# Designing a nanobody against a Lysobacter cupin

The surface covered by this nanobody consisted mostly of loops. The target, a cupin from Lysobacter, presented a patch of charged and aromatic residues from the early part of its chain, alongside a stretch near its C terminus that mixed acidic and hydrophobic side chains.

Target sequence: MSATVLRGAGYTAERAWGSTVVATFGDIEASVHWTDAGYPWHVNDGDELFVVLAGTVDMHWRRPGDPVQVATLEAGDLWSGKAGIEHRAVPRGQARVLVMETPFADTLVDAG

Starting nanobody: EVQLVESGGGLVQAGGSLRLSCVASGISIDGGLMAWYRQPPGNERDWVATILKASTQYADSVKGRFTVSRDNAKNTLYLQMNSLEPEDTATYYCWDYFAKIWGQGTLVTVSS

Structure prediction before any mutation:
């Protein structure tokens, strides 16, 4: 048994949304991501918790057929998305985020 | 520089199998959002399959017959194609969403 420290606010990866798993709770993975590019519109088949560790992220979401909603998330802010909510996270510059998801997460709304 | 290079295409009889490879260089495929597309002769490029982490999606026309996978150690994306039909004849392309890079394609011809 051991413990480790990841300094999430300084995490980097070689490509946008590169990540590392920091913990697993049953089937749920907690991963820290680095990004400097928007994620495509997608929907999860389970709930998602999205926590900004550093930087600023504009979260866009909608129920299918509804107008898009937007919130600007700063470090310490959390977005909680239920299964079926379409969403797209867009960083302003660089951001670091913690994502917790149930299995079988992302399905692209427009795969092509 | 980032490159994606497809291989494994060729001529195969209906009912046969092929495995396509997409070798990436200059970028790790680990954690990437990657896809296979195909362009039948004289037609537009159609989505075939997508992989994000362990989550996979398939076009209805190939579901149950095609399997996308990746081998991070070889930095390679695969498409296993079984029970091939003449309608699967196309040039197959590998796509990395975050890098916005296409491969040059590999031709698959399925004869009856």
């Amino acid at each position: 048994m051991s413990a480790t420290v990841l300094r999430g606010a300084g995490y980097t990866a070689e490509r946008a949304w590169g990540s590392t798993v920091v913990a697993t709770f049953g089937d749920i993975e907690a991963s820290v991501h680095w990004t400097d590019a928007g994620y495509p519109w997608h929907v999860n088949d389970g709930d998602e918790l999205f926590v900004v560790l550093a930087g600023t992220v504009d979260m866009h979401w909608r129920r299918p057929g509804d107008p898009v909603q937007v919130a600007t998330l700063e470090a310490g802010d959390l977005w909680s998305g239920k299964a079926g909510i379409e969403h797209r996270a867009v960083p302003r510059g660089q951001a670091r985020v913690l994502v917790m998801e149930t299995p079988f997460a992302d399905t692209l709304v427009d795969a092509g | 520089e980032v490159q994606l290079v497809e291989s494994g295409g060729g001529l195969v009889q209906a009912g046969g199998s092929l495995r396509l490879s997409c070798v990436a260089s200059g970028i790790s495929i680990d954690g990437g959002l990657m896809a296979w597309y195909r362009q039948p002769p004289g037609n537009e490029r159609d989505w075939v399959a997508t992989i994000l982490k362990a989550s996979t999606q398939y076009a209805d026309s190939v579901k149950g017959r095609f399997t996308v996978s990746r081998d991070n150690a070889k930095n390679t994306l695969y498409l296993q194609m079984n029970s091939l039909e003449p309608e699967d004849t196309a040039t197959y392309y590998c796509w990395d969403y975050f890098a916005k890079i296409w491969g040059q394609g590999t031709l698959v011809t399925v004869s009856s």

All structures, and all judgments of whether binding rose, fell or held, were computed rather than measured. Residues are numbered sequentially along each chain, without an antibody numbering scheme.

The starting design reached the target with all three of its binding loops, CDR1, CDR2 and CDR3, and with framework residue Trp47. Each trial made replacements in the nanobody and was compared with the reference, meaning the best design up to that point.

## 1. Gly32Ser and Asp96Gln

In the starting design, Gly32 of CDR1 only grazed the target's Arg15, while Asp96 of CDR3 formed a salt bridge with it. Against the target, Gly32Ser with Asp96Gln made for a far worse predicted binder.

The variant could not be placed reliably on the target. Glutamine can form hydrogen bonds but has no negative charge, so loss of the salt bridge was a plausible cause, although the two replacements were not separated.

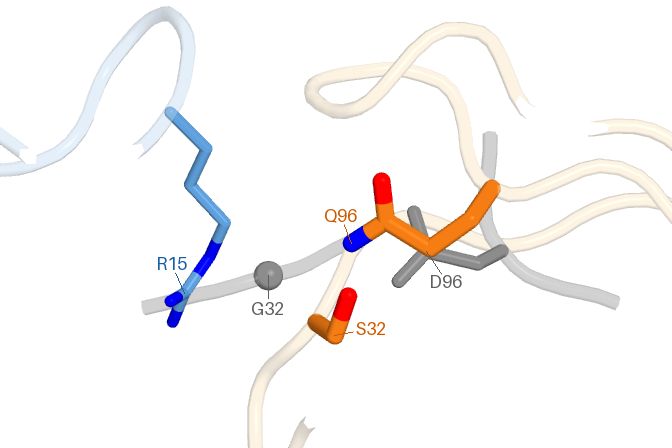
Asp96Gln and Gly32Ser are shown with old side chains in gray, new ones in orange and target Arg15 in blue. Throughout, dashed lines are the polar contacts of just the one model drawn; some don't hold up in repeat predictions, and the text doesn't count them.

## 2. Asp96Gln and Phe98Leu

Asp96Gln again altered the partner of target Arg15, this time together with Phe98Leu. Phe98, also in CDR3, had rested against the target's Ala16, Trp17, Tyr39 and Pro40. As a variant of the reference, this design was predicted to bind much more weakly.

No dependable bound structure emerged. A charge and an aromatic ring had both been removed, and either loss could have contributed.

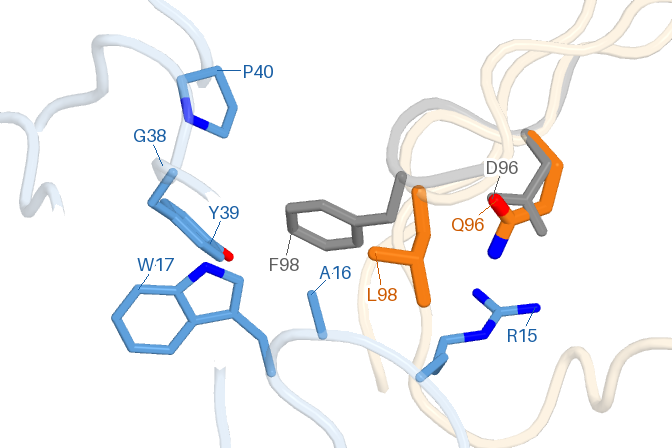
Phe98Leu and Asp96Gln are overlaid on the earlier design's pose, near target Arg15, Trp17, Tyr39 and Pro40.

## 3. Phe98Leu

Here Phe98Leu stood alone, replacing the ring that lay against the target's patch around Trp17 and Tyr39. Following this replacement, the modelled complex was less stable.

The leucine's contacts remained uncertain. Leucine is hydrophobic but smaller and branched, so it probably could not match a flat ring against aromatic and proline side chains. The loss was milder than in trial 2, suggesting that Asp96Gln had done harm of its own there.

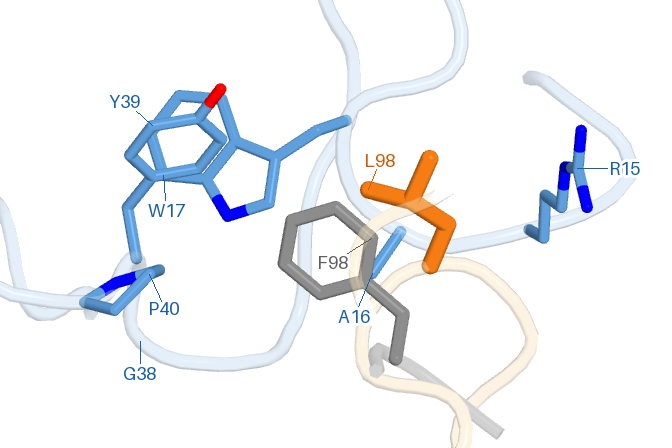
Phe98Leu is shown among target Arg15, Ala16, Trp17, Gly38, Tyr39 and Pro40.

## 4. Asp96Tyr

Asp96Tyr put a large, neutral aromatic residue in place of the acid paired with target Arg15. When it came to this replacement, predicted binding got much worse.

There was no convincing bound arrangement to inspect. Tyrosine can stack against arginine in some settings, but here it apparently could not stand in for a compact carboxylate.

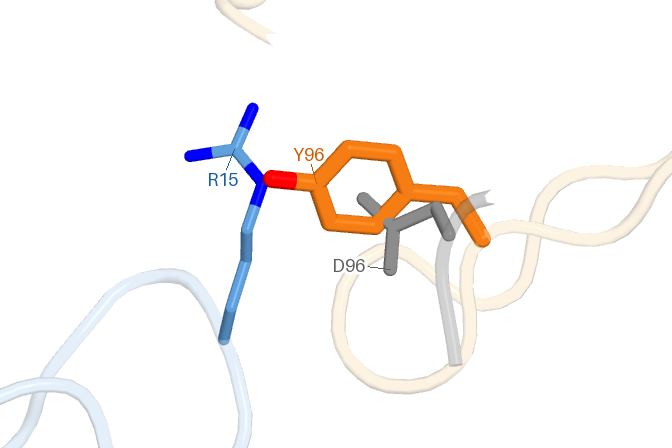
Asp96Tyr is shown beside target Arg15.

## 5. Ser55Thr and Phe98Met

Ser55 in CDR2 had made only slight contact with target Asp106, whereas Phe98 lay across Ala16, Trp17, Tyr39 and Pro40 of the target. Our calculations indicated that Ser55Thr with Phe98Met was roughly neutral toward complex formation, and neither was kept.

Thr55 leaned on target Asp106 and hydrogen-bonded to the backbone of Phe104 and Asp106. Met98 retained only the packing with target Tyr39. A gain in CDR2 may have offset a loss in CDR3, or flexible methionine may have been a tolerable substitute.

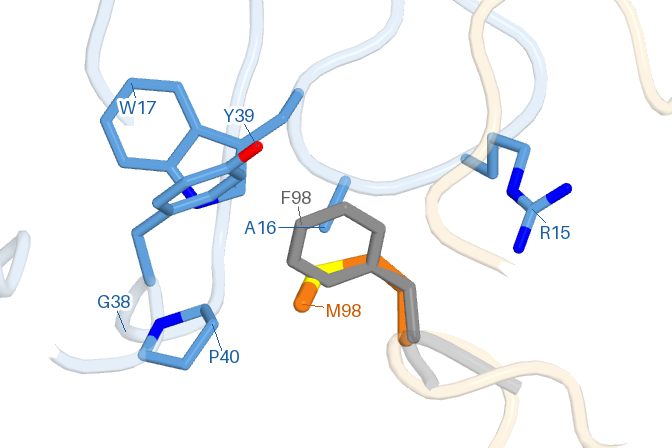
Phe98Met is shown with the target patch that includes Ala16, Trp17, Tyr39 and Pro40.

## 6. Ser28Tyr and Leu33Gln

Both positions lay in CDR1, where Ser28 made a backbone hydrogen bond to target Arg15 and Leu33 nestled against target Pro40 and Leu108. Ser28Tyr with Leu33Gln was computed to make a far worse binder.

The nanobody's position became uncertain. A polar amide may have suited those nonpolar neighbours poorly, or the bulky tyrosine may have disturbed the loop.

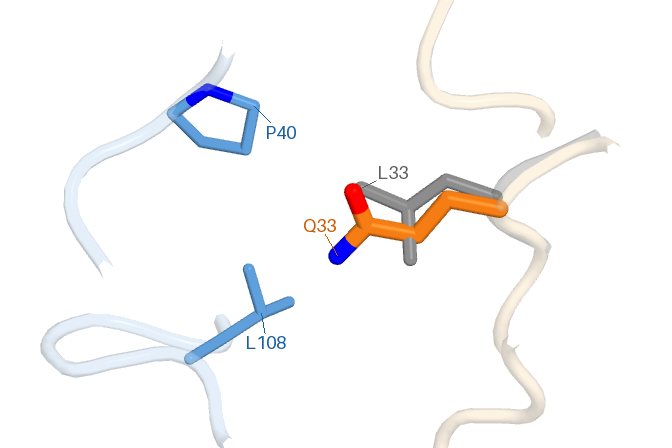
Leu33Gln is superimposed on the earlier design's pose, with target Pro40 and Leu108.

## 7. Asp96Pro

Asp96Pro exchanged the salt-bridge partner of target Arg15 for a rigid, uncharged residue. Relative to the reference, the variant was expected to be a weaker binder.

No trustworthy complex was obtained. The missing charge again offered a likely explanation, though the contacts did not reveal why proline cost less than tyrosine.

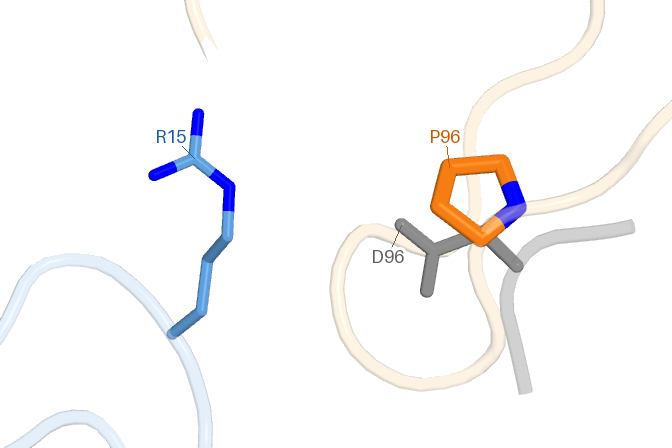
Asp96Pro is shown next to target Arg15.

## 8. Ile29Phe and Phe98Pro

Ile29 of CDR1 had merely brushed target Arg15, while Phe98 covered the target's aromatic patch. Following Ile29Phe and Phe98Pro, the complex was predicted to be far less stable.

The model gave no clear binding mode. Proline removes the ring and restricts the backbone, which could have reshaped CDR3, but the added bulk at position 29 could not be excluded as a cause.

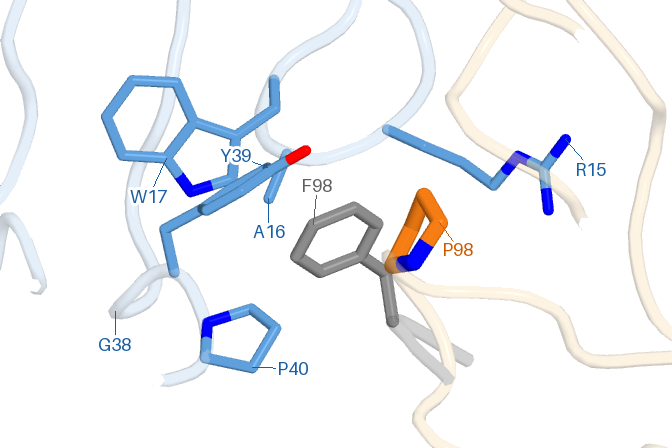
Phe98Pro is shown near target Arg15, Ala16, Trp17, Tyr39 and Pro40.

## 9. Asp96Val

Asp96Val placed a branched hydrophobic side chain where aspartate had met target Arg15. With this replacement, computed binding got much worse.

The bound geometry was again unresolved. Since valine is close to aspartate in size, the result suggested that filling the space was not enough and that the arginine needed a negative partner.

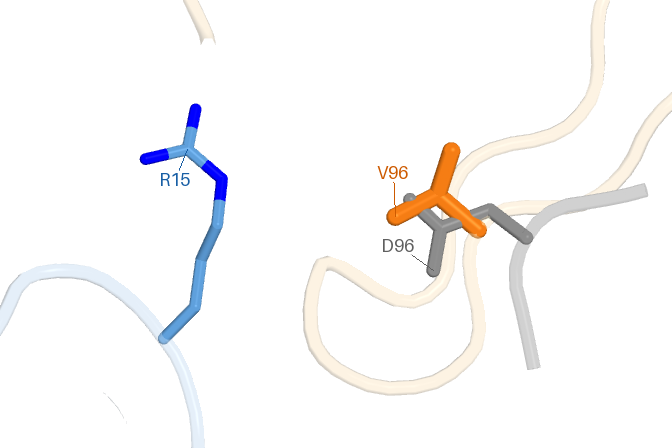
Asp96Val is shown alongside target Arg15.

## 10. Gln57Asn and Phe98Tyr

Gln57Asn shortened a CDR2 side chain that hydrogen-bonded to the backbone of target Leu108. Phe98Tyr added a hydroxyl to the ring lying against target Trp17 and Tyr39. Our calculations indicated that the pair strongly disfavored complex formation.

Although both replacements were chemically conservative, no reliable placement was found. The shorter amide may have fallen out of reach, or the hydroxyl may have lacked room or a polar partner.

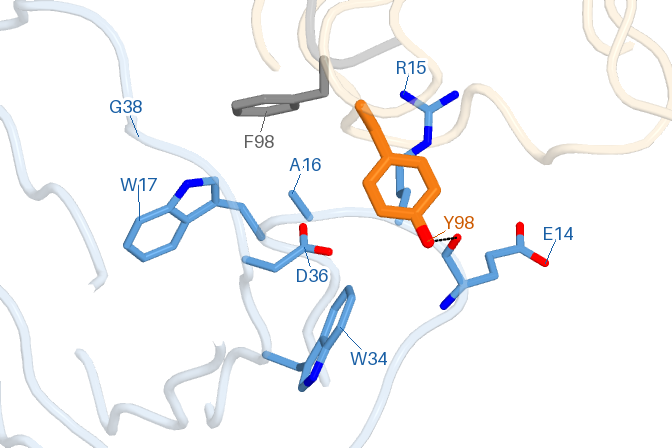
Phe98Tyr is shown with target residues including Arg15, Trp17, Trp34 and Asp36.

## 11. Asp96Gly

Asp96Gly removed the entire side chain that had paired with target Arg15. Against the target, this made for a worse predicted binder.

New contacts could not be assigned with confidence. Every neutral residue tried at position 96 had now fared worse than aspartate, whatever its size, which pointed to charge as the shared deficit.

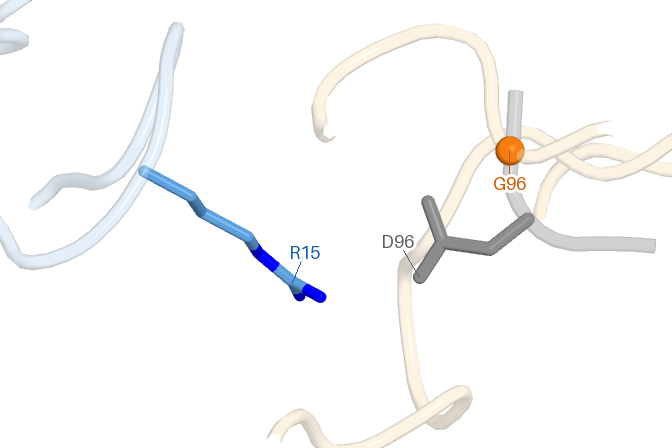
Asp96Gly is shown together with target Arg15.

## 12. Ile29Leu and Asp30Glu

In CDR1, Ile29 lay at the fringe of target Arg15, and Asp30 had no persistent contact with the target. As a variant of the reference, the design with Ile29Leu and Asp30Glu was predicted to be a stronger binder. It became the new reference.

Leu29 and Glu30 each only skimmed Arg15, while elsewhere the nanobody's Gln57 gained a hydrogen bond to the backbone of target Ala111. The local contacts did not explain the gain, though a small shift in how the nanobody sat was possible.

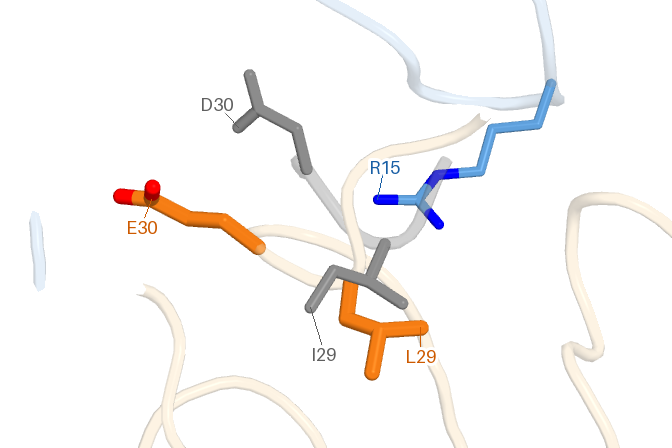
Ile29Leu and Asp30Glu are shown near target Arg15.

## 13. Lys100Arg

Lys100 in CDR3 had made no lasting contact with the target. Following Lys100Arg, the modelled complex was more stable, and this replacement joined Leu29 and Glu30 in the reference.

Arg100 formed a salt bridge with target Asp36. Both residues are positively charged, so the advantage over lysine probably came from arginine's longer reach and its flat guanidinium group, which pairs well with a carboxylate.

Contacts also shifted elsewhere. The nanobody's Gln57 gained a hydrogen bond to target Asp110 and lost those to the backbone of Leu108 and Ala111, and framework Trp47 no longer rested on target Ala111.

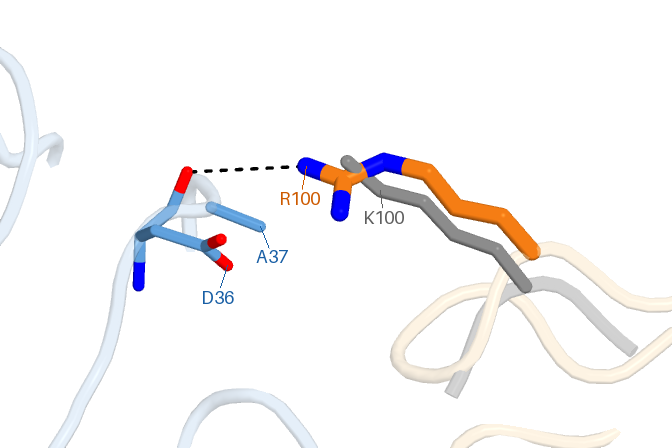
Lys100Arg is shown with target Asp36 and Ala37.

## 14. Ile27Lys and Phe98His

In the updated reference, Ile27 of CDR1 lay against target Glu14 and Arg15, and Phe98 against target Arg15, Ala16, Trp17, Tyr39 and Pro40. When it came to Ile27Lys with Phe98His, predicted binding got far worse.

The variant had no well-defined position on the target. Lysine may have been repelled by Arg15, and histidine's smaller, more polar ring may have fitted the patch poorly, but their effects were not separable.

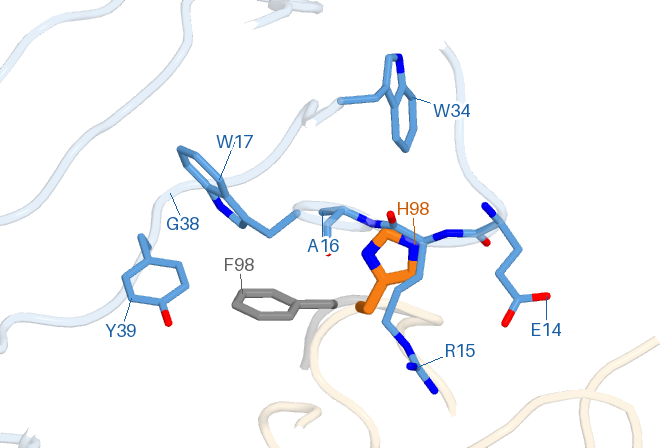
Phe98His is laid onto the earlier design's pose, near target Arg15, Trp17, Trp34 and Tyr39.

## 15. Ile27Thr and Gln57Asn

Ile27Thr reduced the side chain that met target Glu14 and Arg15. Gln57Asn shortened one that touched target Leu108 and hydrogen-bonded to Asp110 and the backbone of Val109. Our calculations indicated that these replacements disfavored complex formation.

Thr27 stayed against target Arg15 and hydrogen-bonded to it, but lost Glu14. Asn57 made only a hydrogen bond to the backbone of target Asp110. The smaller side chains seemed to give up more than their new bonds returned, though neither was tested alone.

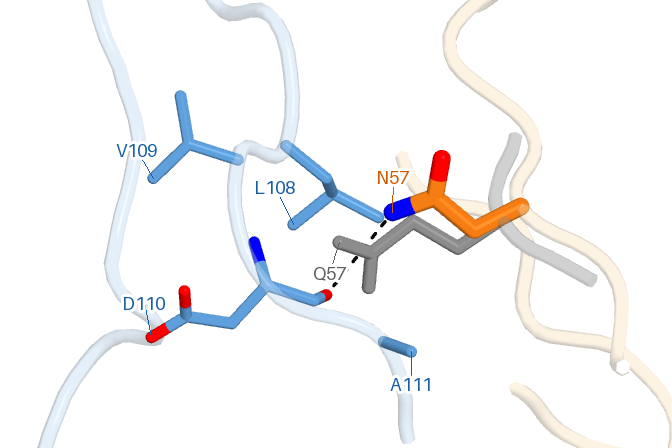
Gln57Asn is shown beside target Leu108, Val109, Asp110 and Ala111.

## 16. Ala54Thr and Gln57Leu

Within CDR2, Ala54 had no consistent target contact, while Gln57 engaged the target from Leu108 to Asp110. Ala54Thr with Gln57Leu made for an essentially unchanged binder in the predictions, so the reference was retained.

Thr54 found no regular partner. Leu57 settled against target Leu108 and Asp110, and the nanobody's Trp47 regained target Ala111. Nonpolar packing may have compensated for the lost hydrogen bonds.

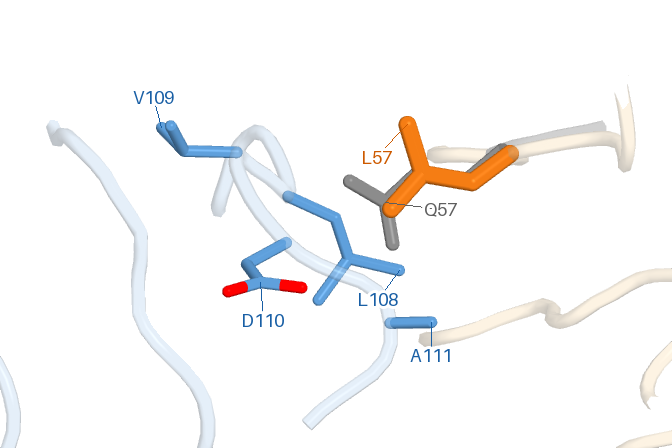
Gln57Leu is shown along the target stretch from Leu108 to Ala111.

## 17. Leu29Ile and Phe98Leu

Leu29Ile restored the original residue at the edge of target Arg15, and Phe98Leu removed the ring from the target's aromatic patch. Compared with the reference, this variant was computed to be a much weaker binder.

No credible bound model resulted. The outcome agreed with trial 3, where Phe98Leu alone was unfavorable, and the reversal at position 29 may have added to the loss.

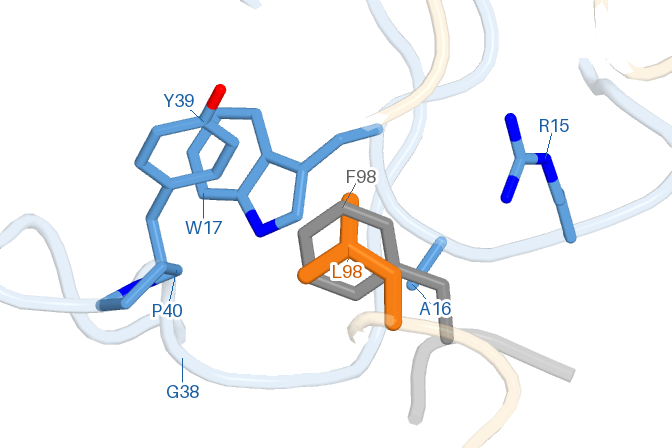
Phe98Leu is shown with target Arg15 to Trp17 and Gly38 to Pro40.

## 18. Thr50Ser

Thr50 in CDR2 had made glancing contact with target Leu108. Following Thr50Ser, the complex was predicted to be about equally stable, and the replacement was not carried forward.

Ser50 had no sustained contact with the target. The lost methyl group had apparently contributed little.

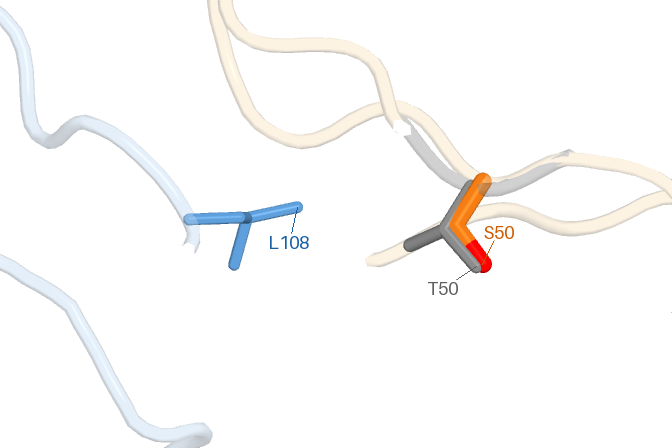
Thr50Ser is shown near target Leu108.

## 19. Gln57Leu and Tyr97Glu

Gln57 touched target Leu108 and hydrogen-bonded to Asp110 and the Val109 backbone. Tyr97 of CDR3, which had met target Pro40 at the start, had no stable contact in the reference. With Gln57Leu and Tyr97Glu, predicted binding got better, and both were kept.

Leu57 rested on target Leu108, while Glu97 had no regular target partner. Because Gln57Leu had been neutral alongside Ala54Thr, Glu97 may have helped indirectly. Neither replacement was isolated, however, and their contacts did not account for the gain.

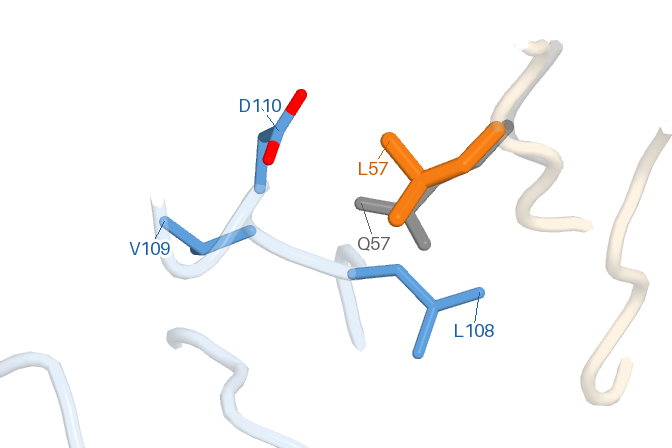
Gln57Leu is shown with target Leu108, Val109 and Asp110.

## The resulting design and the target's preferences

The best design came from trial 19 and carried Ile29Leu, Asp30Glu, Gln57Leu, Tyr97Glu and Lys100Arg. It was predicted to bind far better than the starting nanobody, and its interface was modelled with confidence.

Final nanobody: EVQLVESGGGLVQAGGSLRLSCVASGISLEGGLMAWYRQPPGNERDWVATILKASTLYADSVKGRFTVSRDNAKNTLYLQMNSLEPEDTATYYCWDEFARIWGQGTLVTVSS

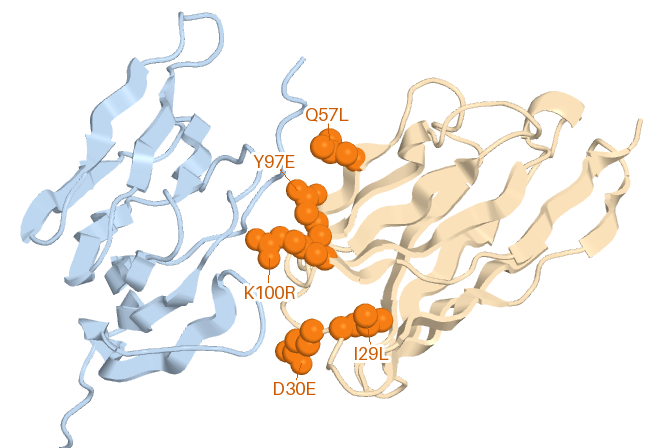
The whole final complex is shown with the target in pale blue, the nanobody in pale orange and the side chains that differ from the start as orange spheres.

The predictions favored a CDR3 with an aromatic ring between opposite charges. Asp96 paired with target Arg15, and Arg100 met target Asp36 through both a salt bridge and a hydrogen bond to its backbone. Between them, Phe98 covered the target's Arg15, Ala16, Trp17, Tyr39 and Pro40, with a main-chain hydrogen bond to Ala16.

The other loops supported this core. In CDR1, hydrophobic Ile27 and the backbone of Ser28 held target Arg15, while Leu33 lay on target Pro40. In CDR2, Leu52, Ser55 and Leu57 gathered around target Leu108, Leu52 also reached target Tyr39, and Lys53 formed a salt bridge with target Asp106. Positions 52 and 53 were never varied, so their roles rested on the model alone. Position 57 accepted glutamine or leucine, and position 50 threonine or serine.

Above all, the predictions argued against removing the negative charge at position 96 or replacing Phe98, where only methionine, accompanied by Ser55Thr, broke even. Asparagine at 57, tyrosine at 28 and polar residues at 27 or 33 also appeared only in poorer designs, although always with a second replacement. The favored route was to preserve Asp96 and Phe98 and to adjust the positions around them.